# Nanobody design against the MGS-like domain of carbamoyl phosphate synthase

The target was the MGS-like domain of the carbamoyl phosphate synthase large chain from Pasteurella multocida.

Target sequence: ERIPKTGKVFLSVNDADKPRLLPIARQLQESGYGLCATLGTAKFLREHGVAVQIINKVREGRPNIVDAIKNGEIAMVINTVSGLAETVTDGHAIRRSALQQKVFLQTTLAGAEALAGSVEYLADSEVYSLQDLHQRLL

Starting nanobody (VHH), numbered sequentially along the chain: QVQLVETGGGLVQPGGSLRLSCTASGFAFKHYWVTWYRQAPGKQRELVAVITAKRSETNYTDSVRGRFTISRDNTKNMVYLQMNSLKPEDTAVYYCNVLNWDSWGQGTQVTVSS

The predicted pose of the binder on its target:
């Protein structure tokens, strides 16, 4: 599948994963993606100087991450919070929505690291048209 | 909190030059694609120039290509727009932003007039 050139990457990871998320987040920003995250992940990233938008979990009210996915606002999802330990309303809803909308989904840090490396490689070798850049701004 | 500050605008005669500056509080520009936009009265905000993060590659809208130069100084956490050979059509409020960030600064007014 083709890696999307534009959009935001949604980040929601376990506390244990947050330090490993930081270099991934920076690679994505340097490759031209915006970032959004749930509150806990966003606080961590902001504390380390990463510009990230806060977006609600499903249970925190609307608009939430599932709404953003369905509206086409999210290019990629990195969600490592345990699927078996989560209720149907949160982690499963996020992952189901991503699959239904054919949004790139990574549920492990290893997968997220590989994705970030792939987009970095493509961005380093890409000559961006003005039209491509304009789409990233919408 | 992240804030963007644009400075350097002013009144200038056709053919003149200005250099706009962009700073941000709360994060380091070196990790970001940074863009300049402008908005003339009654018009939609339009992209003017972009500079990428790692390689500092640049691109421009056709109407300013060859006249404007975007650059960065990561040691000062600054991004610039050097505007040469200014025309009345360049009159607008100019904004900087990082790519895909939805908050805007106040902008800086550029007026090109005799």
């Amino acid at each position: 599948e083709r890696i999307p050139k534009t959009g935001k990457v949604f980040l929601s990871v376990n506390d244990a994963d947050k330090p490993r998320l930081l270099p991934i987040a920076r690679q994505l920003q340097e490759s031209g993606y915006g970032l959004c995250a749930t509150l806990g992940t966003a606080k961590f990233l902001r504390e380390h100087g990463v510009a990230v938008q806060i977006i609600n979990k499903v249970r925190e009210g609307r608009p939430n991450i599932v709404d953003a996915i369905k509206n086409g606002e999210i290019a990629m999802v990195i969600n490592t919070v345990s699927g078996l330990a989560e209720t149907v309303t949160d982690g499963h809803a996020i992952r189901r929505s991503a699959l239904q909308q054919k949004v790139f989904l990574q549920t492990t840090l290893a997968g997220a690291e590989a994705l970030a490396g792939s987009v970095e490689y493509l961005a380093d070798s890409e000559v961006y048209s003005l039209q491509d850049l304009h789409q990233r701004l919408l | 909190q992240v804030q963007l500050v644009e400075t350097g605008g002013g009144l200038v005669q056709p053919g003149g030059s200005l250099r706009l500056s962009c700073t941000a509080s709360g994060f380091a520009f070196k990790h970001y694609w940074v863009t300049w936009y402008r908005q003339a009265p009654g018009k939609q905000r339009e992209l003017v120039a972009v500079i990428t993060a790692k390689r500092s590659e640049t691109n421009y809208t056709d109407s300013v290509r060859g006249r404007f130069t975007i650059s960065r100084d990561n040691t000062k956490n600054m991004v610039y727009l050097q505007m040469n050979s200014l025309k009345p059509e360049d009159t607008a409020v100019y904004y900087c932003n990082v790519l895909n960030w939805d908050s805007w600064g106040q902008g800086t007014q550029v007026t090109v007039s005799s």

All structures and binding outcomes described here were predicted by computation, and none was measured.

## 1. N100H

The CDR3 mutation N100H greatly increased predicted affinity. The binder's Asn100 had hydrogen-bonded to the backbone of target Gly7 and rested against Gly34. His100 kept both contacts, added hydrogen bonds to target Thr6 and the Gly32 backbone, and fitted against Gly7, Tyr33 and Leu137. Its own backbone also bonded to target Gln53. A compact ring that can donate and accept hydrogen bonds probably suited this glycine-rich patch, where the main chain is accessible. The variant became the parent sequence.

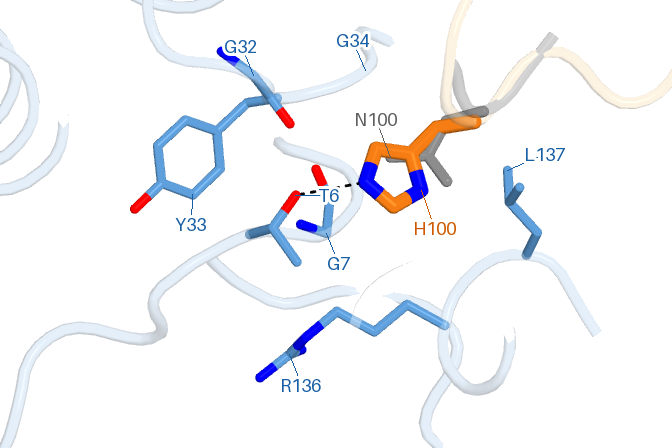
N100H, with the old side chain in gray, the new one in orange, and target residues including Thr6, Gly7, Gly32 and Tyr33 in blue. Only one of the repeated predictions is pictured each time, with dashes for its possible hydrogen bonds; some don't hold up in repeat predictions, and the text doesn't count them.

## 2. W101S

W101S, also in CDR3, gave a poorer predicted binder and was dropped. The tryptophan had lain across target Ala51, Val52 and Gln53, whereas serine made no lasting contact. Serine was presumably too small to cover this loop, and new contacts elsewhere, from binder Leu47 to target Leu137 and binder His100 to target Lys8, did not compensate.

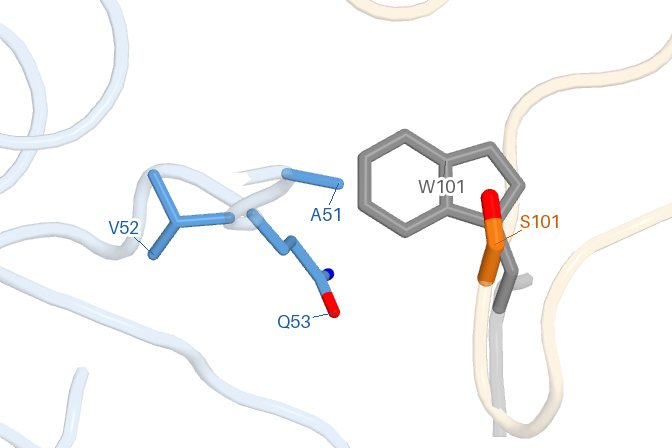
W101S beside target Ala51, Val52 and Gln53.

## 3. F27H and A53K

With F27H in CDR1 and A53K in CDR2, predicted affinity decreased sharply. In the parent sequence, Phe27 only grazed target Gly49, while Ala53 sat against target Glu30. The variant could not be placed reliably on the target. Lysine may have been too long for alanine's space despite the nearby acid, but the mutations were not tested separately. Neither was kept.

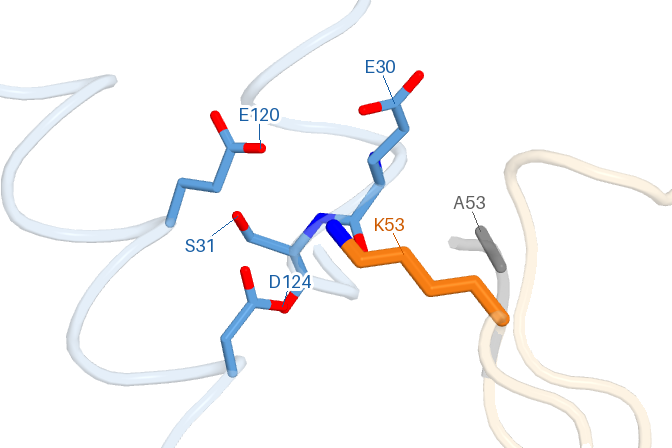
A53K with target Glu30, Ser31, Glu120 and Asp124.

## 4. W101L and D102T

Combining W101L and D102T made a far poorer predicted binder, so the parent sequence stood. Binder Trp101 had covered the target loop from Ala51 to Gln53, and binder Asp102 had touched Gln53 and formed a salt bridge with target Lys8. No dependable binding arrangement emerged for the variant. Removing both a broad ring and a complementary charge plausibly left CDR3 poorly anchored.

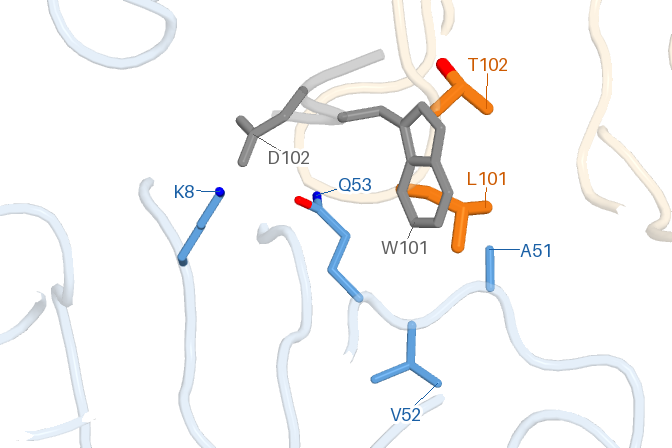
W101L and D102T overlaid on the parent's pose, near target Lys8, Ala51, Val52 and Gln53.

## 5. L99D

The single mutation L99D caused a large decrease in predicted affinity and was discarded. Leu99, in CDR3, had nestled against target Gly32, Leu133 and Leu137. With aspartate there, the model found no convincing complex. The likely reason was the cost of burying a charged carboxylate against a largely nonpolar surface.

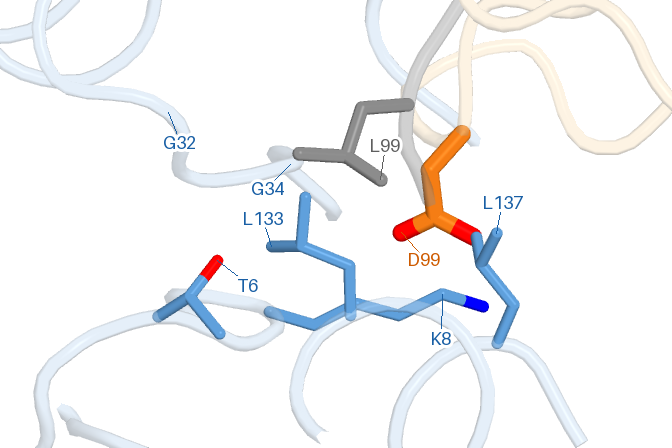
L99D overlaid on the parent's pose, with target residues including Gly32, Leu133 and Leu137.

## 6. V50R, K54R and H100Y

The variant carrying V50R, K54R and H100Y was a poorer predicted binder and was not adopted. Binder Arg50 kept valine's contact with target Leu133 but lost Leu130. Binder Arg54 retained lysine's salt bridge to target Glu120, added bridges to Glu30 and Asp124, and hydrogen-bonded to Ser31. Binder Tyr100 still bonded to target Thr6 and Gly7 but lost Gly32 and Tyr33, and binder Asp102 lost its bridge to target Lys8. A charge beside the leucines, the larger ring in CDR3, or both may have outweighed the added salt bridges.

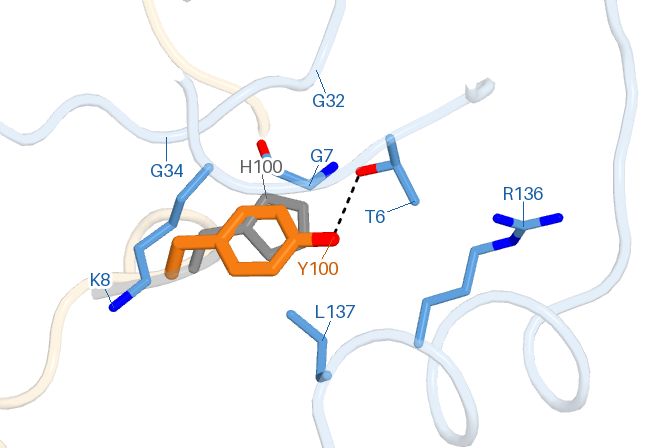
H100Y among target residues including Thr6, Gly7, Lys8 and Gly32.

## 7. Y32T and W101K

After Y32T and W101K were introduced, predicted affinity decreased steeply, and the parent sequence was retained. Binder Tyr32 had lain against target Gln29 and Ala51, hydrogen-bonding to the former and to the backbone of the latter. Binder Trp101 had also met Ala51. The variant's placement was uncertain, but losing both aromatic rings around this loop was a plausible cause of the decline.

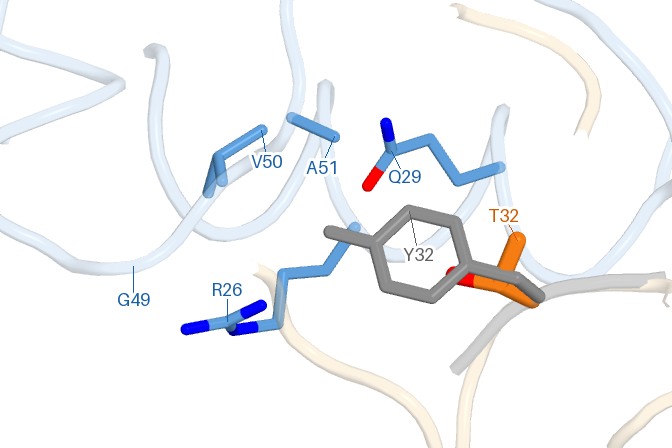
Y32T overlaid on the parent's pose, near target Arg26, Gln29 and Ala51.

## 8. A53I and L99W

A53I together with L99W produced a much poorer predicted binder, and both were left behind. Binder Ala53 had adjoined target Glu30, and binder Leu99 had met target Gly32, Leu133 and Leu137. Both replacements were hydrophobic but bulkier, which suggested crowding. Without a trustworthy model of the complex, the fault could not be traced to either site.

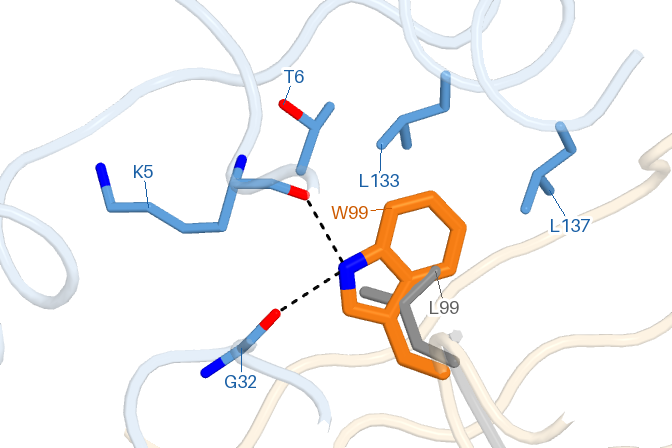
L99W with target residues including Gly32, Leu133 and Leu137.

## 9. H31Y and H100N

Pairing H31Y with the reversion H100N greatly decreased predicted affinity. Binder Tyr31 stayed against target Arg26 and contacted Glu30, but a bond between backbones replaced histidine's hydrogen bond to the Glu30 side chain. Binder Asn100 lost histidine's hydrogen-bond network and only skimmed target Lys8, Gly34 and Gln53. Given trial 1, the reversion probably contributed, while the effect of H31Y remained unresolved. The parent sequence was unchanged.

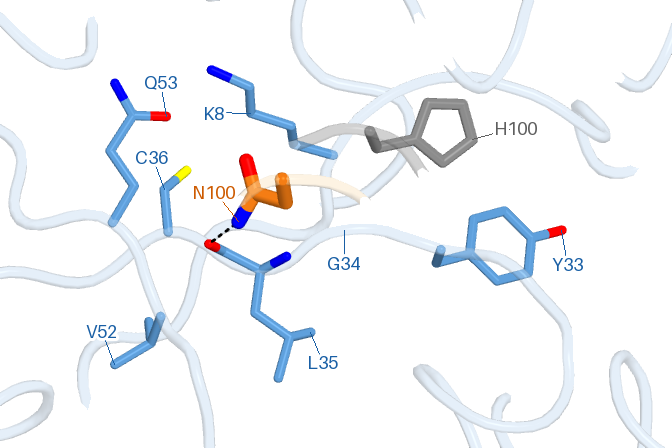
H100N near target Lys8, Tyr33, Gly34 and Gln53.

## 10. F27L and E57K

F27L and E57K together yielded a better predicted binder. Binder position 27 remained peripheral, brushing target Ala51 instead of Gly49. In CDR2, Glu57 had made no stable contact, whereas Lys57 hydrogen-bonded to the backbone of target Asp124. Binder Leu99 and His100 lost contact with target Leu137, as did binder Lys54 with target Glu30. Removing a negative charge near the target's Asp124 and Glu126 may have eased repulsion, although F27L could also have contributed. Both mutations entered the parent sequence.

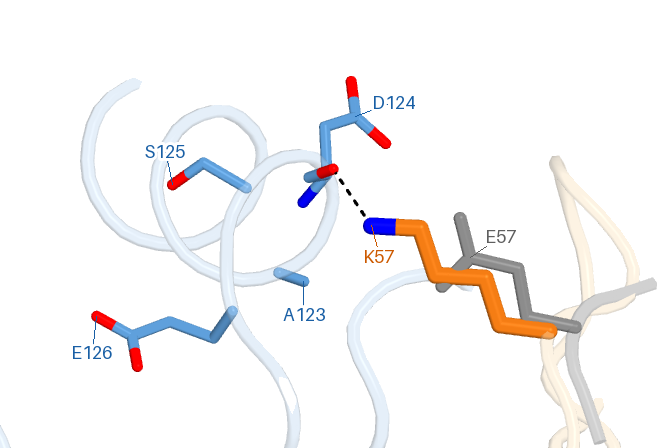
E57K beside target Ala123, Asp124, Ser125 and Glu126.

## 11. W33N and W101I

With W33N and W101I, predicted affinity decreased by a wide margin, and neither mutation was retained. Binder Trp33 had hydrogen-bonded to the backbone of target Glu30 while spanning Ser31, Gly32, Tyr128 and Leu133. Binder Trp101 had covered target Ala51 through Gln53. The variant had no well-defined bound position, possibly because the smaller side chains could not replace these broad surfaces.

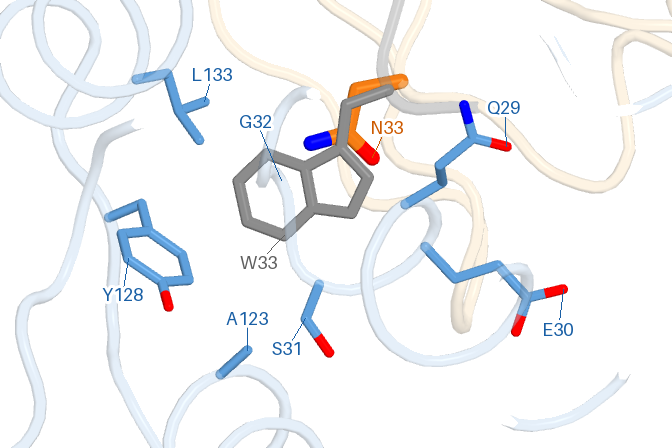
W33N with target residues including Glu30, Ser31, Tyr128 and Leu133.

## 12. Y32L, H100Q and D102H

The combination of Y32L, H100Q and D102H was a far poorer predicted binder and was set aside. Binder Leu32 still touched target Gln29 and Ala51 but lacked tyrosine's hydrogen bonds. Binder Gln100 kept the bond to target Gly7 and gained contacts that included a bond to the Arg136 backbone, yet lost Thr6 and Tyr33. Binder His102 hydrogen-bonded to target Lys8 and Gln53 in place of the Lys8 salt bridge. The new contacts apparently could not substitute for the specific polar pairings they replaced.

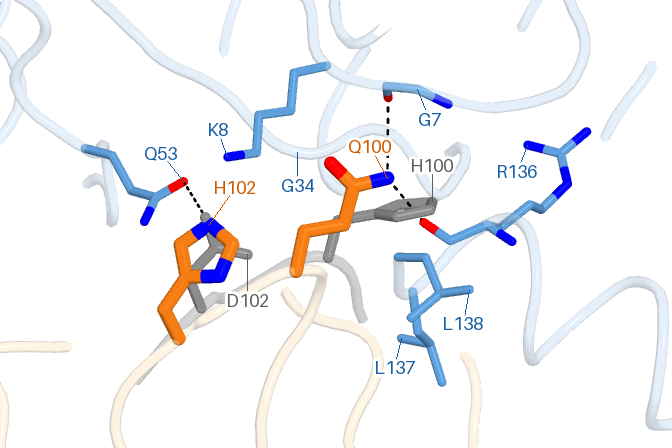
H100Q and D102H near target Gly7, Lys8, Gln53 and Arg136.

## 13. Y32N and N59G

Y32N with N59G decreased predicted affinity, leaving the parent sequence in place. Binder Asn32 preserved the hydrogen bond to target Gln29 but lost the ring's packing and the bond to Ala51. Binder Gly59, lacking a side chain, gave up the bond to the target's Tyr128 backbone and only grazed Leu133. Either loss could have mattered, and new contacts from binder Thr35 and Leu47 to target Leu137 did not make up the difference.

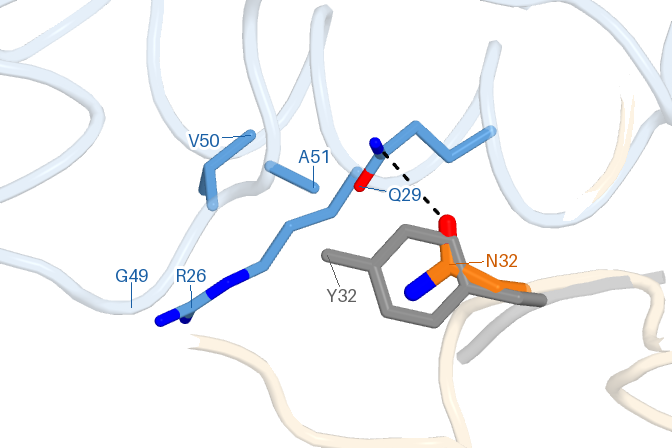
Y32N beside target Arg26, Gln29 and Ala51.

## 14. R55L and N59Q

The CDR2 mutations R55L and N59Q left predicted affinity about the same and were not carried forward. Binder Leu55 rested against target Asp124 without arginine's salt bridge, while binder Lys54 gained a bridge to that residue. Binder Gln59 maintained the bond to the target's Tyr128 backbone and also reached Leu130. These gains and losses may have roughly cancelled.

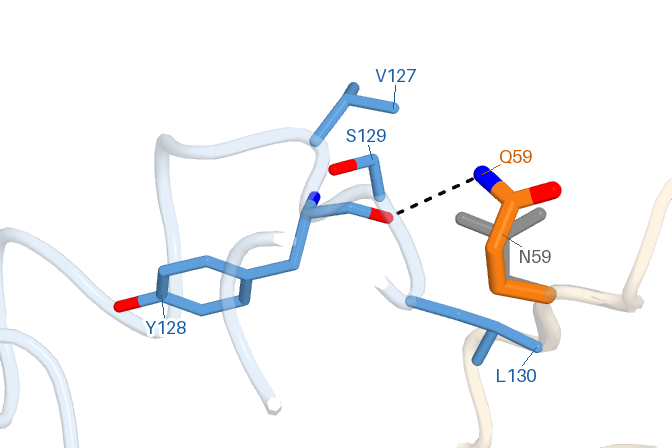
N59Q alongside target Val127, Tyr128, Ser129 and Leu130.

## 15. K57Y

K57Y gave a comparable predicted binder, so the parent sequence kept Lys57. Tyrosine lost the hydrogen bond to the backbone of target Asp124 and made only glancing contact there. Elsewhere, binder Asn59 gained contact with target Leu130, and binder Leu99 with target Gly32. Lysine's charge and bond thus seemed dispensable: if this position helped in trial 10, removing glutamate may have been what counted.

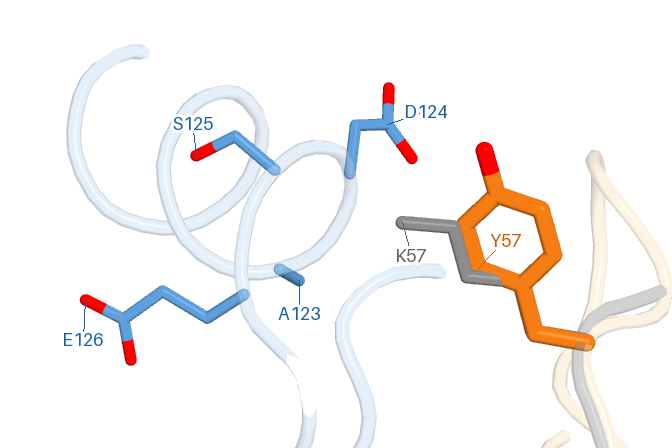
K57Y with target Ala123, Asp124, Ser125 and Glu126.

## 16. L27V, A53S and K54R

When L27V, A53S and K54R were combined, predicted affinity increased, and all three were kept. Binder Val27 remained at the fringe near target Ala51, and binder Ser53 sat against target Glu30 as alanine had. Binder Arg54 kept the salt bridge to target Glu120, added another to Asp124, and lay along Glu30 and Glu120. Its broad guanidinium group offered a plausible explanation, but K54R was never tested alone and had also appeared in the poorer predicted binder of trial 6.

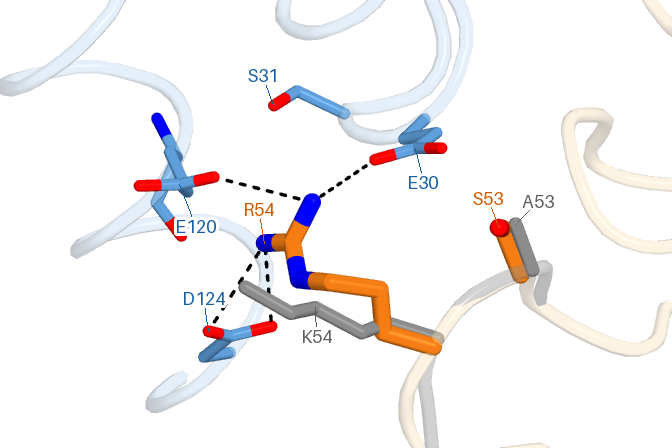
K54R and A53S near target Glu30, Ser31, Glu120 and Asp124.

## Final design

The variant from trial 16 was the best overall and a far better predicted binder than the starting nanobody. It differed from the start by F27V, A53S, K54R, E57K and N100H.

Final sequence: QVQLVETGGGLVQPGGSLRLSCTASGVAFKHYWVTWYRQAPGKQRELVAVITSRRSKTNYTDSVRGRFTISRDNTKNMVYLQMNSLKPEDTAVYYCNVLHWDSWGQGTQVTVSS

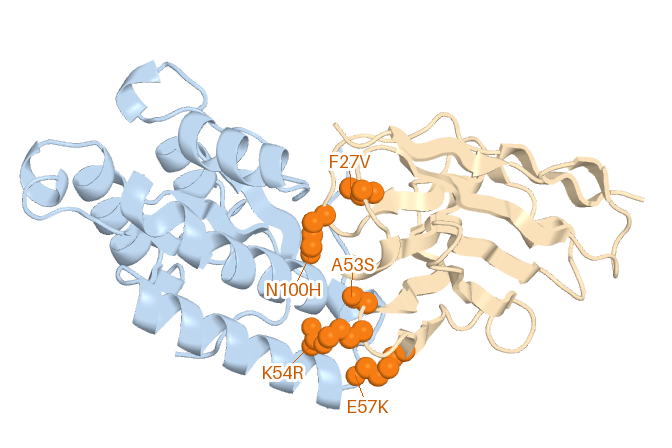
The whole final complex, with the target in pale blue, the binder in pale orange, and side chains that differ from the start as orange spheres.

## What this target wants from a binder

In CDR3, the predictions favored His100 for hydrogen bonding around target Thr6 and Gly7, Trp101 for covering target Ala51 through Gln53, and a medium-sized nonpolar residue, Leu99, beside target Leu133. Single mutations supported each of these choices. Evidence from combined mutations also favored an acid at binder position 102, facing target Lys8, and the CDR1 aromatics Tyr32 and Trp33, which supplied both surface coverage and hydrogen bonds.

In CDR2, the favored design presented Arg54 and Arg55 to the acidic patch formed by target Glu120 and Asp124. It also had a small side chain at position 53, nonpolar Val50 against target Leu133, and an amide at position 59 for the target's Tyr128 backbone. Binder positions 55 and 57 tolerated uncharged replacements.

The predictions argued against aspartate at binder position 99 and against shrinking Trp101. Less directly, they disfavored replacing His100, removing the rings at positions 32 and 33, adding bulk at 53 or 99, and placing a charge at 50 or an acid at 57.